# Mutating a nanobody against a Synechococcus MliC family protein

The target is a MliC family protein from an unclassified Synechococcus.

Target sequence: MAASLKGRIPLTEAAPLRVELREQAHYRCRGGGEVRASYYSLNDDSLAFVRLILPGGSRQTLPNIVSGSGARYSDDASMVWWVKGDGAFAQTRGSDGSWETSLEDCRLKRP

Starting nanobody, numbered sequentially along the chain: EVQLVESGGGVVQPGGSLRLSCAASGSLSSIDIVAWYRQAPGKQRELVALIVSRGGPASADSVKGRFTISRVNAKDTVYLQMNSLRPEDTALYYCYMFDVTTDSWPDYWGQGTLVTVSS

Computed backbone of the complex, before any changes:
């Protein structure tokens, strides 16, 4: 009994825009560091982003950006979080302006 | 205690423009999501537009192409530029900011600024 929305929201009325939590994930990276990620999107799918808790407790919020494969999240200034399947890695901006891997081989932990 | 102060509301004719602003009365060193909501009489509060971190803005379909959210990071100030205003945009507009430094999703709401679009 999956409810069709045909009788609840008229086709001429858009649903109010809202931020939805889509998934929470916990990763363990090479070297033992752990990342907790909460993945969000707007209900019309026009924007997605992730909130991260990194090893050491620091926090980042990164919007989704276009990628050729997987899901890439970045502010294009300080950090990239890149997810493909059960794996992920992070890059940060080095002092010389180049991207450097800061967390590698992060694997999704099972509950 | 942090309070948000919205300003820039007023009465405007259809097709007109307004620029709303939102400033924090305290220090918000780690705000990573900023948004505008609105509430028209008899309706639920709805998200109008937001910016996540340094990302580009996103907005509701009803205001796309007409409203633009922006943020001036150095001043902890958020703006909503409202163009081509319509009577259905009449509402109390609220600023919203998320603080990334806590373990939860604390809310900071402004008091609202009234926008009336009428002939």

Every structure and binding outcome here is computed rather than measured.

## Design 1: L50R, R54Y, A58F

In the starting nanobody's CDR2, L50 rests against target L42 and L47, R54 against target D75, and A58 against target L47. With these three mutations, predicted binding moves sharply downward.

No reliable pose emerges. Forcing a charge and a bulky ring against the target's leucines could be responsible, but the mutations cannot be separated. The starting sequence remains the current lead.

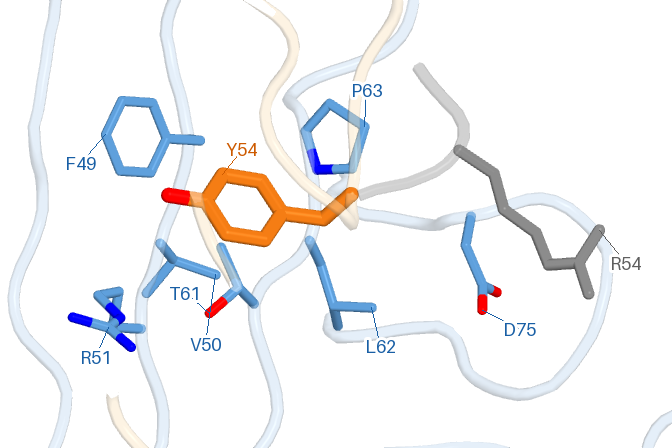
R54Y laid onto the earlier pose near target T61, P63 and D75, with the old side chain gray, the new one orange and target residues blue. Throughout, dashed lines are the polar contacts of just the one model drawn; the text follows the consensus of the predictions, so the two can differ.

## Design 2: S104A

S104, in CDR3, has no consistent contact with the target. The predicted effect of removing its hydroxyl is neutral for binding.

Alanine finds no partner either, which probably explains the indifference. The mutation is set aside.

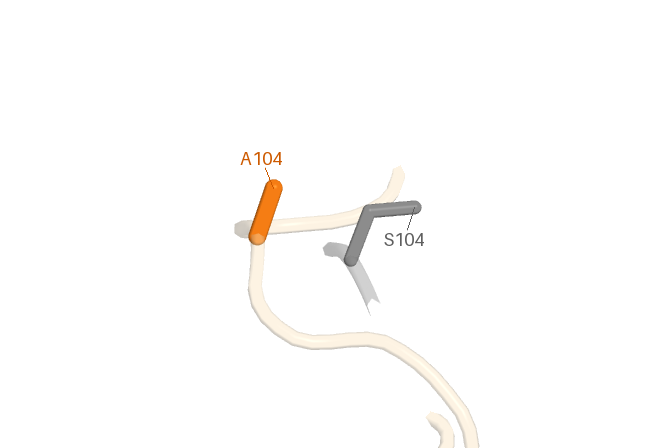
S104A, with no target residue close enough to draw.

## Design 3: P57T, F98E, D103E

Neither P57 in CDR2 nor F98 in CDR3 steadily touches the target, while D103 in CDR3 forms a salt bridge with target R59. The computed verdict is strongly stabilizing for binding, and this becomes the current lead.

The pose shifts. E98 forms a salt bridge with target R51, E103 makes a backbone hydrogen bond with target R59, and T57 grazes target S46 and L47. Binder V52 gains target L47, while binder W105 trades target Y40 for I53 and R59. An acid suits this arginine-bearing surface, although no single mutation can claim the gain.

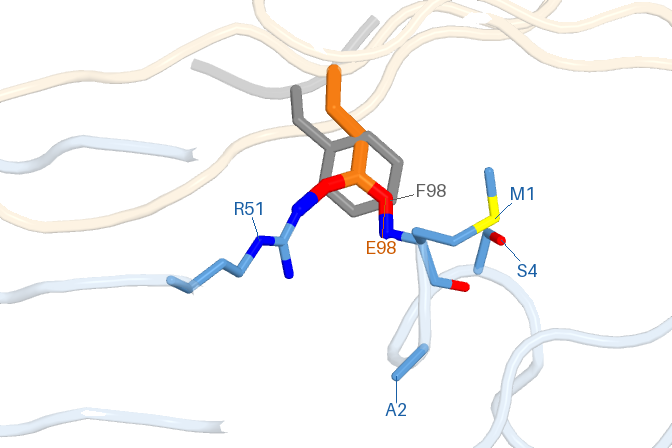
F98E with target M1, A2, S4 and R51.

## Design 4: D32S

D32, in CDR1, lies against target T61 and hydrogen-bonds to it. With serine here, binding is expected to increase relative to the current lead, so D32S is carried forward.

S32 keeps the packing but loses the hydrogen bond, so contacts alone do not explain the improvement. Perhaps a small neutral residue costs less to shield from water than an aspartate that now lacks a salt bridge.

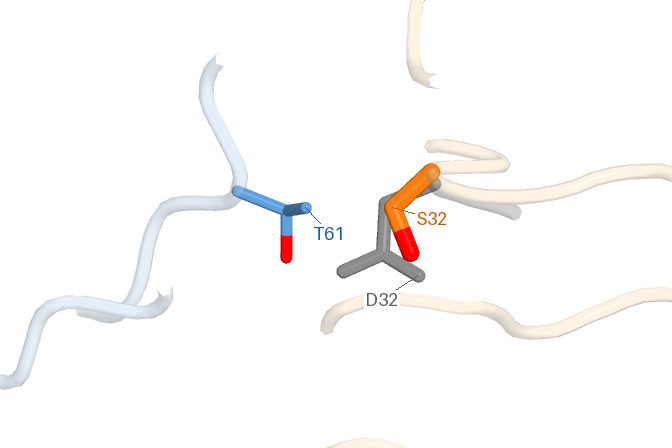
D32S beside target T61.

## Design 5: S53L, S104A

S53 in CDR2 sits against target P63, and S104 in CDR3 brushes target R59. The mutant is predicted to be affinity-neutral and is not kept.

L53 reaches target D75 as well as P63, while A104 keeps its marginal contact. Leucine offers a carboxylate little, which may be why the added contact brings no benefit.

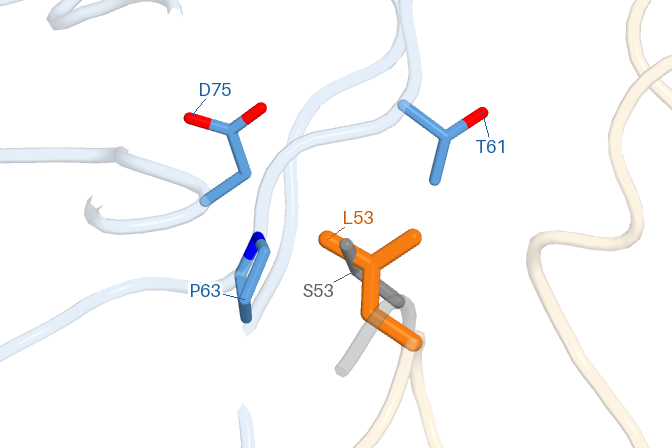
S53L with target T61, P63 and D75.

## Design 6: G56S, T102Q

G56 in CDR2 just reaches target L47 and P63, while T102 in CDR3 has a backbone hydrogen bond with target R59. Predicted binding moves in neither direction, and the current lead stands.

S56 settles against target P63, and Q102 adds contact with target S58 while preserving the hydrogen bond. These additions apparently contribute little.

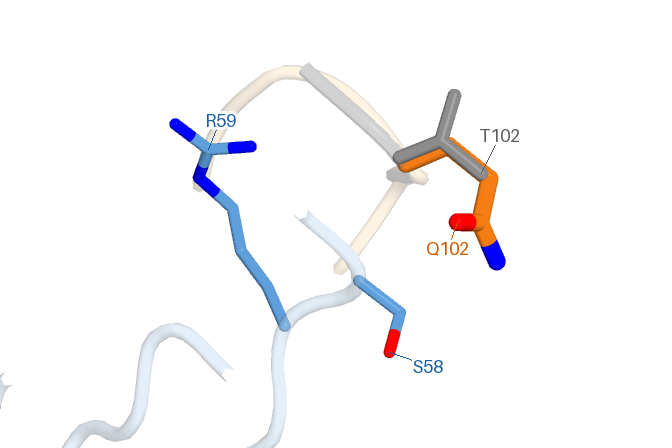
T102Q with target S58 and R59.

## Design 7: G56S, V100P, T102Q

The previous pair returns with a mutation at V100, a CDR3 residue leaning on target R59. The modelled effect is unfavorable for binding, so the set is dropped.

S56 again meets target P63, and P100 still meets target R59. However, Q102 loses its backbone hydrogen bond, and binder W105 loses its hydrogen bond to target T61. Comparison with design 6 implicates V100P: proline restricts the backbone and may bend CDR3 away from its bonding geometry.

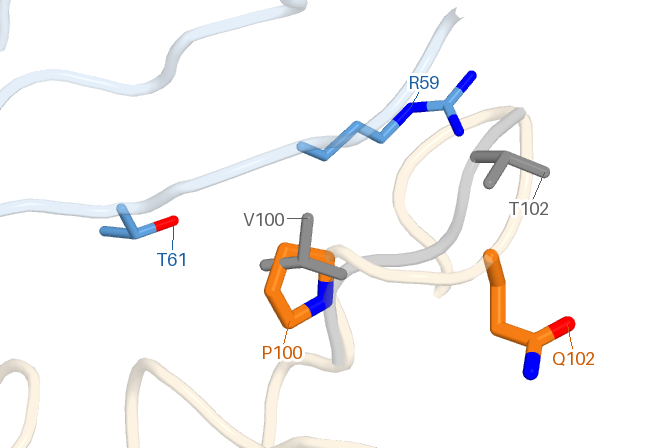
T102Q and V100P near target R59 and T61, with the old binder laid onto the new pose.

## Design 8: S59G, T101M, W105F

S59 in CDR2 skims target L17 and D44, and T101 in CDR3 skims target R59. W105, also in CDR3, covers target R51, L52, I53 and R59 and hydrogen-bonds to target T61. The predicted verdict is destabilizing for binding, and none is retained.

G59 remains peripheral and M101 has no stable partner. F105 touches only target R51 and R59. Phenylalanine is smaller than tryptophan and lacks its ring NH, a plausible cause of the decline, though W105F is not tested alone.

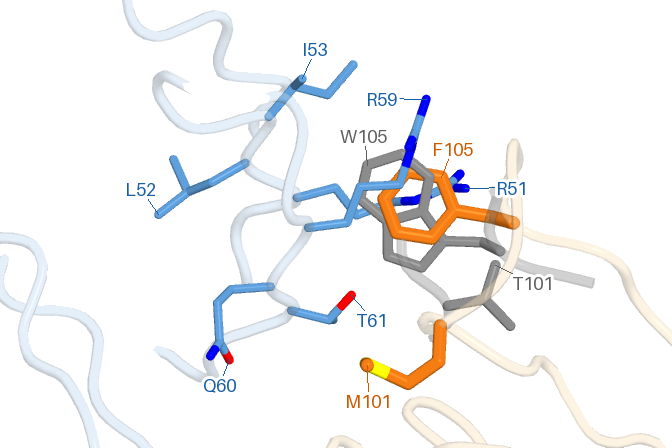
W105F and T101M with target R51, L52, I53, R59 and T61.

## Design 9: L50E, E98W

L50 in CDR2 contacts target L42, and E98 in CDR3 pairs with target R51. Binding is expected to fall far below that of the current lead, which stays.

The nanobody cannot be placed with confidence. One mutation puts a charge against a leucine and the other removes a salt bridge, so either could be damaging.

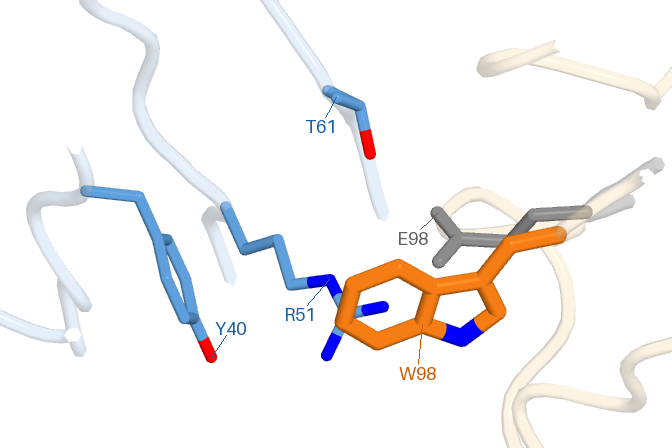
E98W laid onto the earlier pose near target Y40, R51 and T61.

## Design 10: A58I

The methyl group of A58, in CDR2, rests on target L47. The prediction classes this mutant as strongly affinity-reducing, and alanine stays.

I58 touches target L42, S46 and L47, and binder R54 gains a salt bridge with target D75. Meanwhile, binder V52 loses target L47, framework A60 loses target L17, and framework K64 loses its salt bridge with target D44. The larger side chain probably wedges the surfaces apart, gaining local contact at its neighbors' expense.

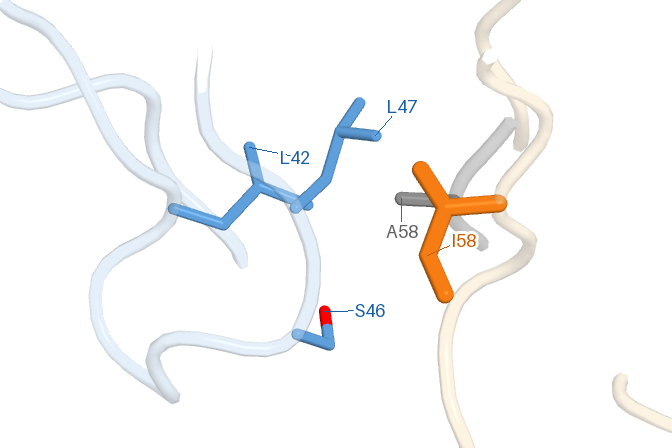
A58I with target L42, S46 and L47.

## Design 11: S32T, A58L, V100D

These mutations span all three CDRs: S32 touches target T61, A58 target L47, and V100 target R59. Predicted binding heads steeply downward, and all are discarded.

There is no dependable pose to interpret. Crowding at position 58 would agree with designs 1 and 10, but the other mutations may contribute.

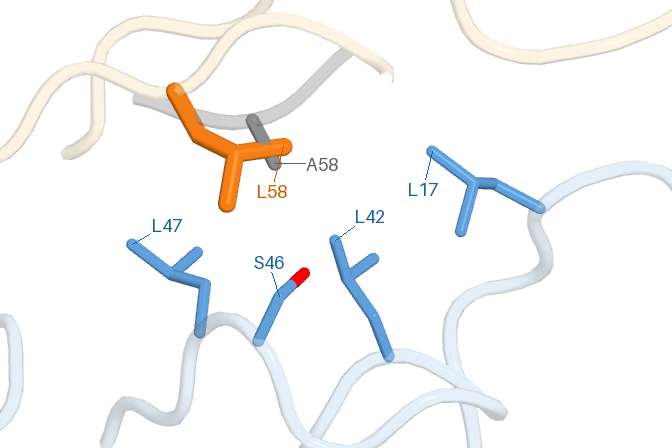
A58L with target L17, L42, S46 and L47.

## Design 12: T102Q

T102, whose contact is a backbone hydrogen bond with target R59, now changes alone. The computed effect is neutral for binding, so threonine remains.

Q102 makes the same bond. This CDR3 interaction seems to depend more on loop shape than on side-chain identity.

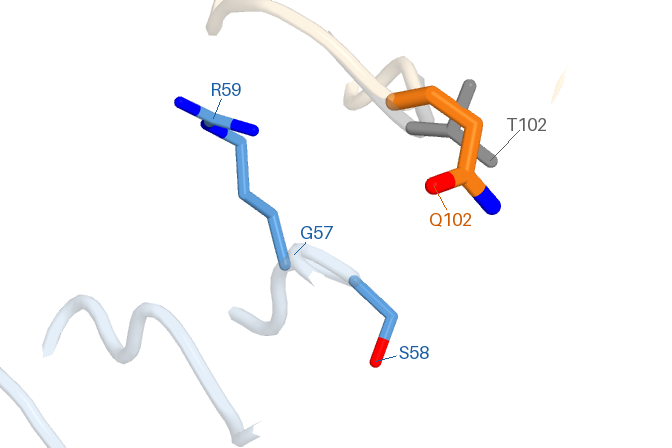
T102Q with target G57, S58 and R59.

## Design 13: S32H, V52E, S59I

S32 in CDR1 touches target T61. In CDR2, V52 nestles among target L47, F49 and P63, while S59 lightly contacts target L17 and D44. The modelled verdict is severely destabilizing for binding, leaving the current lead in place.

No trustworthy pose results. Burying glutamate in valine's hydrophobic site is a likely cost, although its share is unknown.

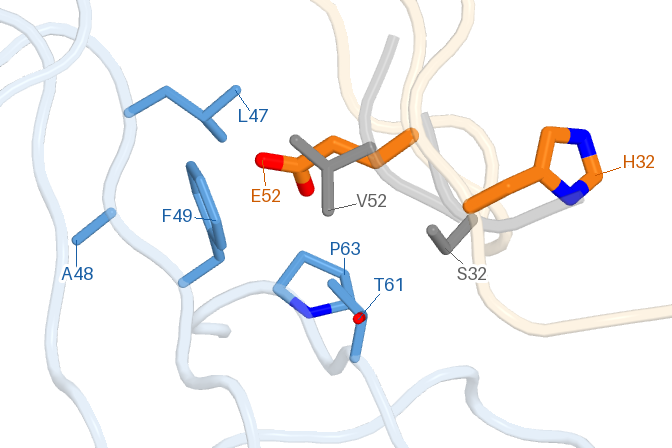
V52E and S32H laid onto the earlier pose near target L47, F49, T61 and P63.

## Design 14: R54N, E98Y, E103D

R54 in CDR2 grazes target A77. In CDR3, E98 forms the salt bridge with target R51, and E103 a backbone hydrogen bond with target R59. Binding is expected to decrease relative to the current lead, so these mutations are left behind.

In a shifted pose, N54 meets target P63 and D103 only brushes target Q24 and Y40. Y98 lies against target V19 and F49, with a backbone hydrogen bond to target T61. Despite some gains elsewhere, binder V52 loses target L47 and F49, and binder S53 loses target P63. The new contacts apparently cannot replace the salt bridge and CDR2 packing.

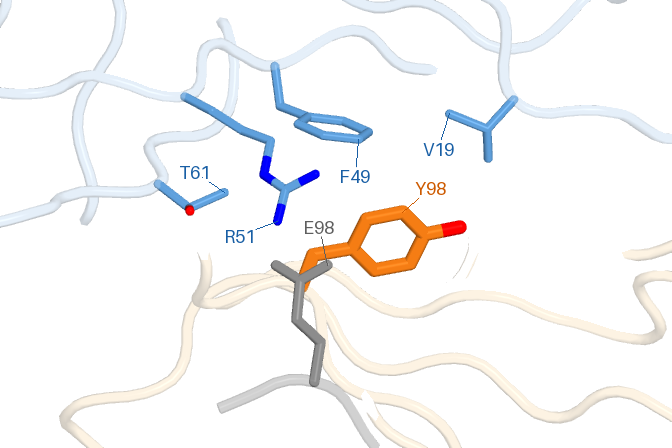
E98Y with target V19, F49, R51 and T61.

## Design 15: R54P, S104P

Both residues are peripheral: R54 in CDR2 just reaches target A77, and S104 in CDR3 target R59. The double proline mutant is predicted to be affinity-reducing and is not adopted.

Neither proline holds a contact. Binder V52 trades target L47 for T61, and binder T102 and E103 lose their backbone hydrogen bonds with target R59. One or both prolines probably distort the loops that position these neighbors.

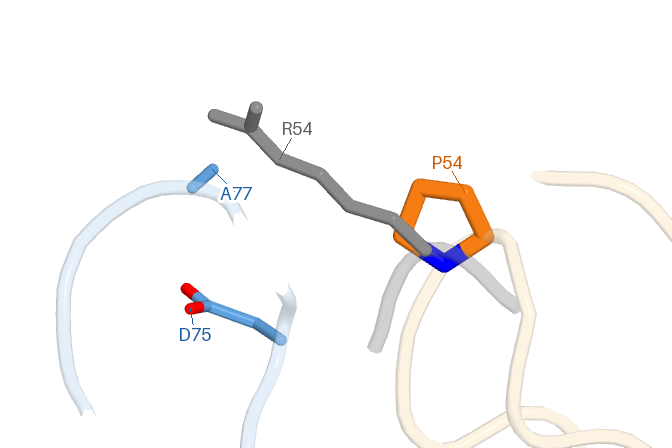
R54P with target D75 and A77.

## Design 16: G56P, S104A

G56 in CDR2 makes glancing contact with target L47 and P63, as S104 in CDR3 does with target R59. Predicted binding moves upward, and both mutations join the current lead.

P56 now packs against target L47 and P63, while A104 stays marginal. Proline may supply nonpolar surface and stiffen the loop in a way that serine in design 6 does not. The neutral results with S104A in designs 2 and 5 support this reading, though G56P is never tested alone.

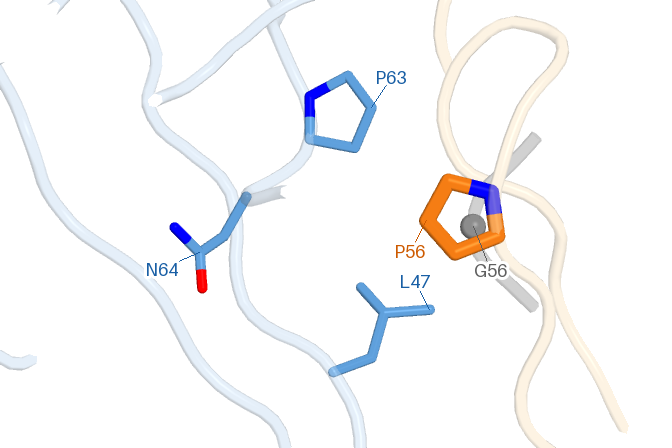
G56P with target L47, P63 and N64.

## What this target wants from a binder

Design 16 is the best overall, with predicted binding far better than the start. It carries D32S, G56P, P57T, F98E, D103E and S104A.

Final sequence: EVQLVESGGGVVQPGGSLRLSCAASGSLSSISIVAWYRQAPGKQRELVALIVSRGPTASADSVKGRFTISRVNAKDTVYLQMNSLRPEDTALYYCYMEDVTTEAWPDYWGQGTLVTVSS

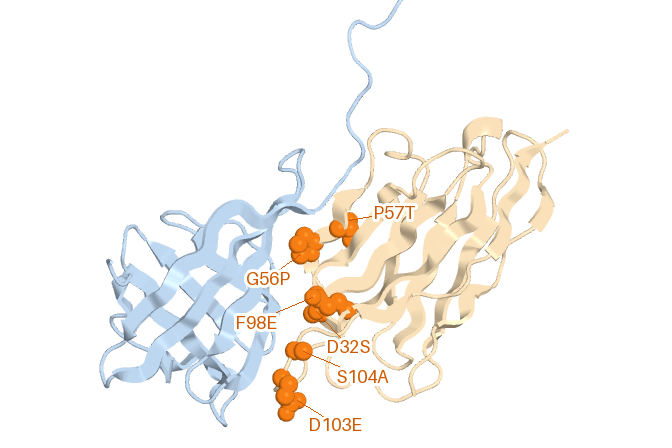
The final complex, with the target pale blue, the binder pale orange and side chains that differ from the start as orange spheres.

The predictions favor closely fitting nonpolar residues against target L42, L47, F49 and P63: binder I33, L50, V52, P56 and a small A58. Framework L47 and A60 cover target L17, and framework K64 pairs with target D44. Beside target T61, serine is preferred to aspartate at binder position 32.

In CDR3, they favor glutamate at 98 facing target R51, tryptophan at 105 spanning target R51 to I53 and R59 while bonding to T61, and a loop shape that preserves the backbone hydrogen bonds from 102 and 103 to target R59.

They disfavor bulk at binder position 58 and proline at 100. On evidence from combined mutations only, they also discourage charge at 50 or 52, aromatic replacements for E98, a smaller ring at 105, and paired prolines at 54 and 104.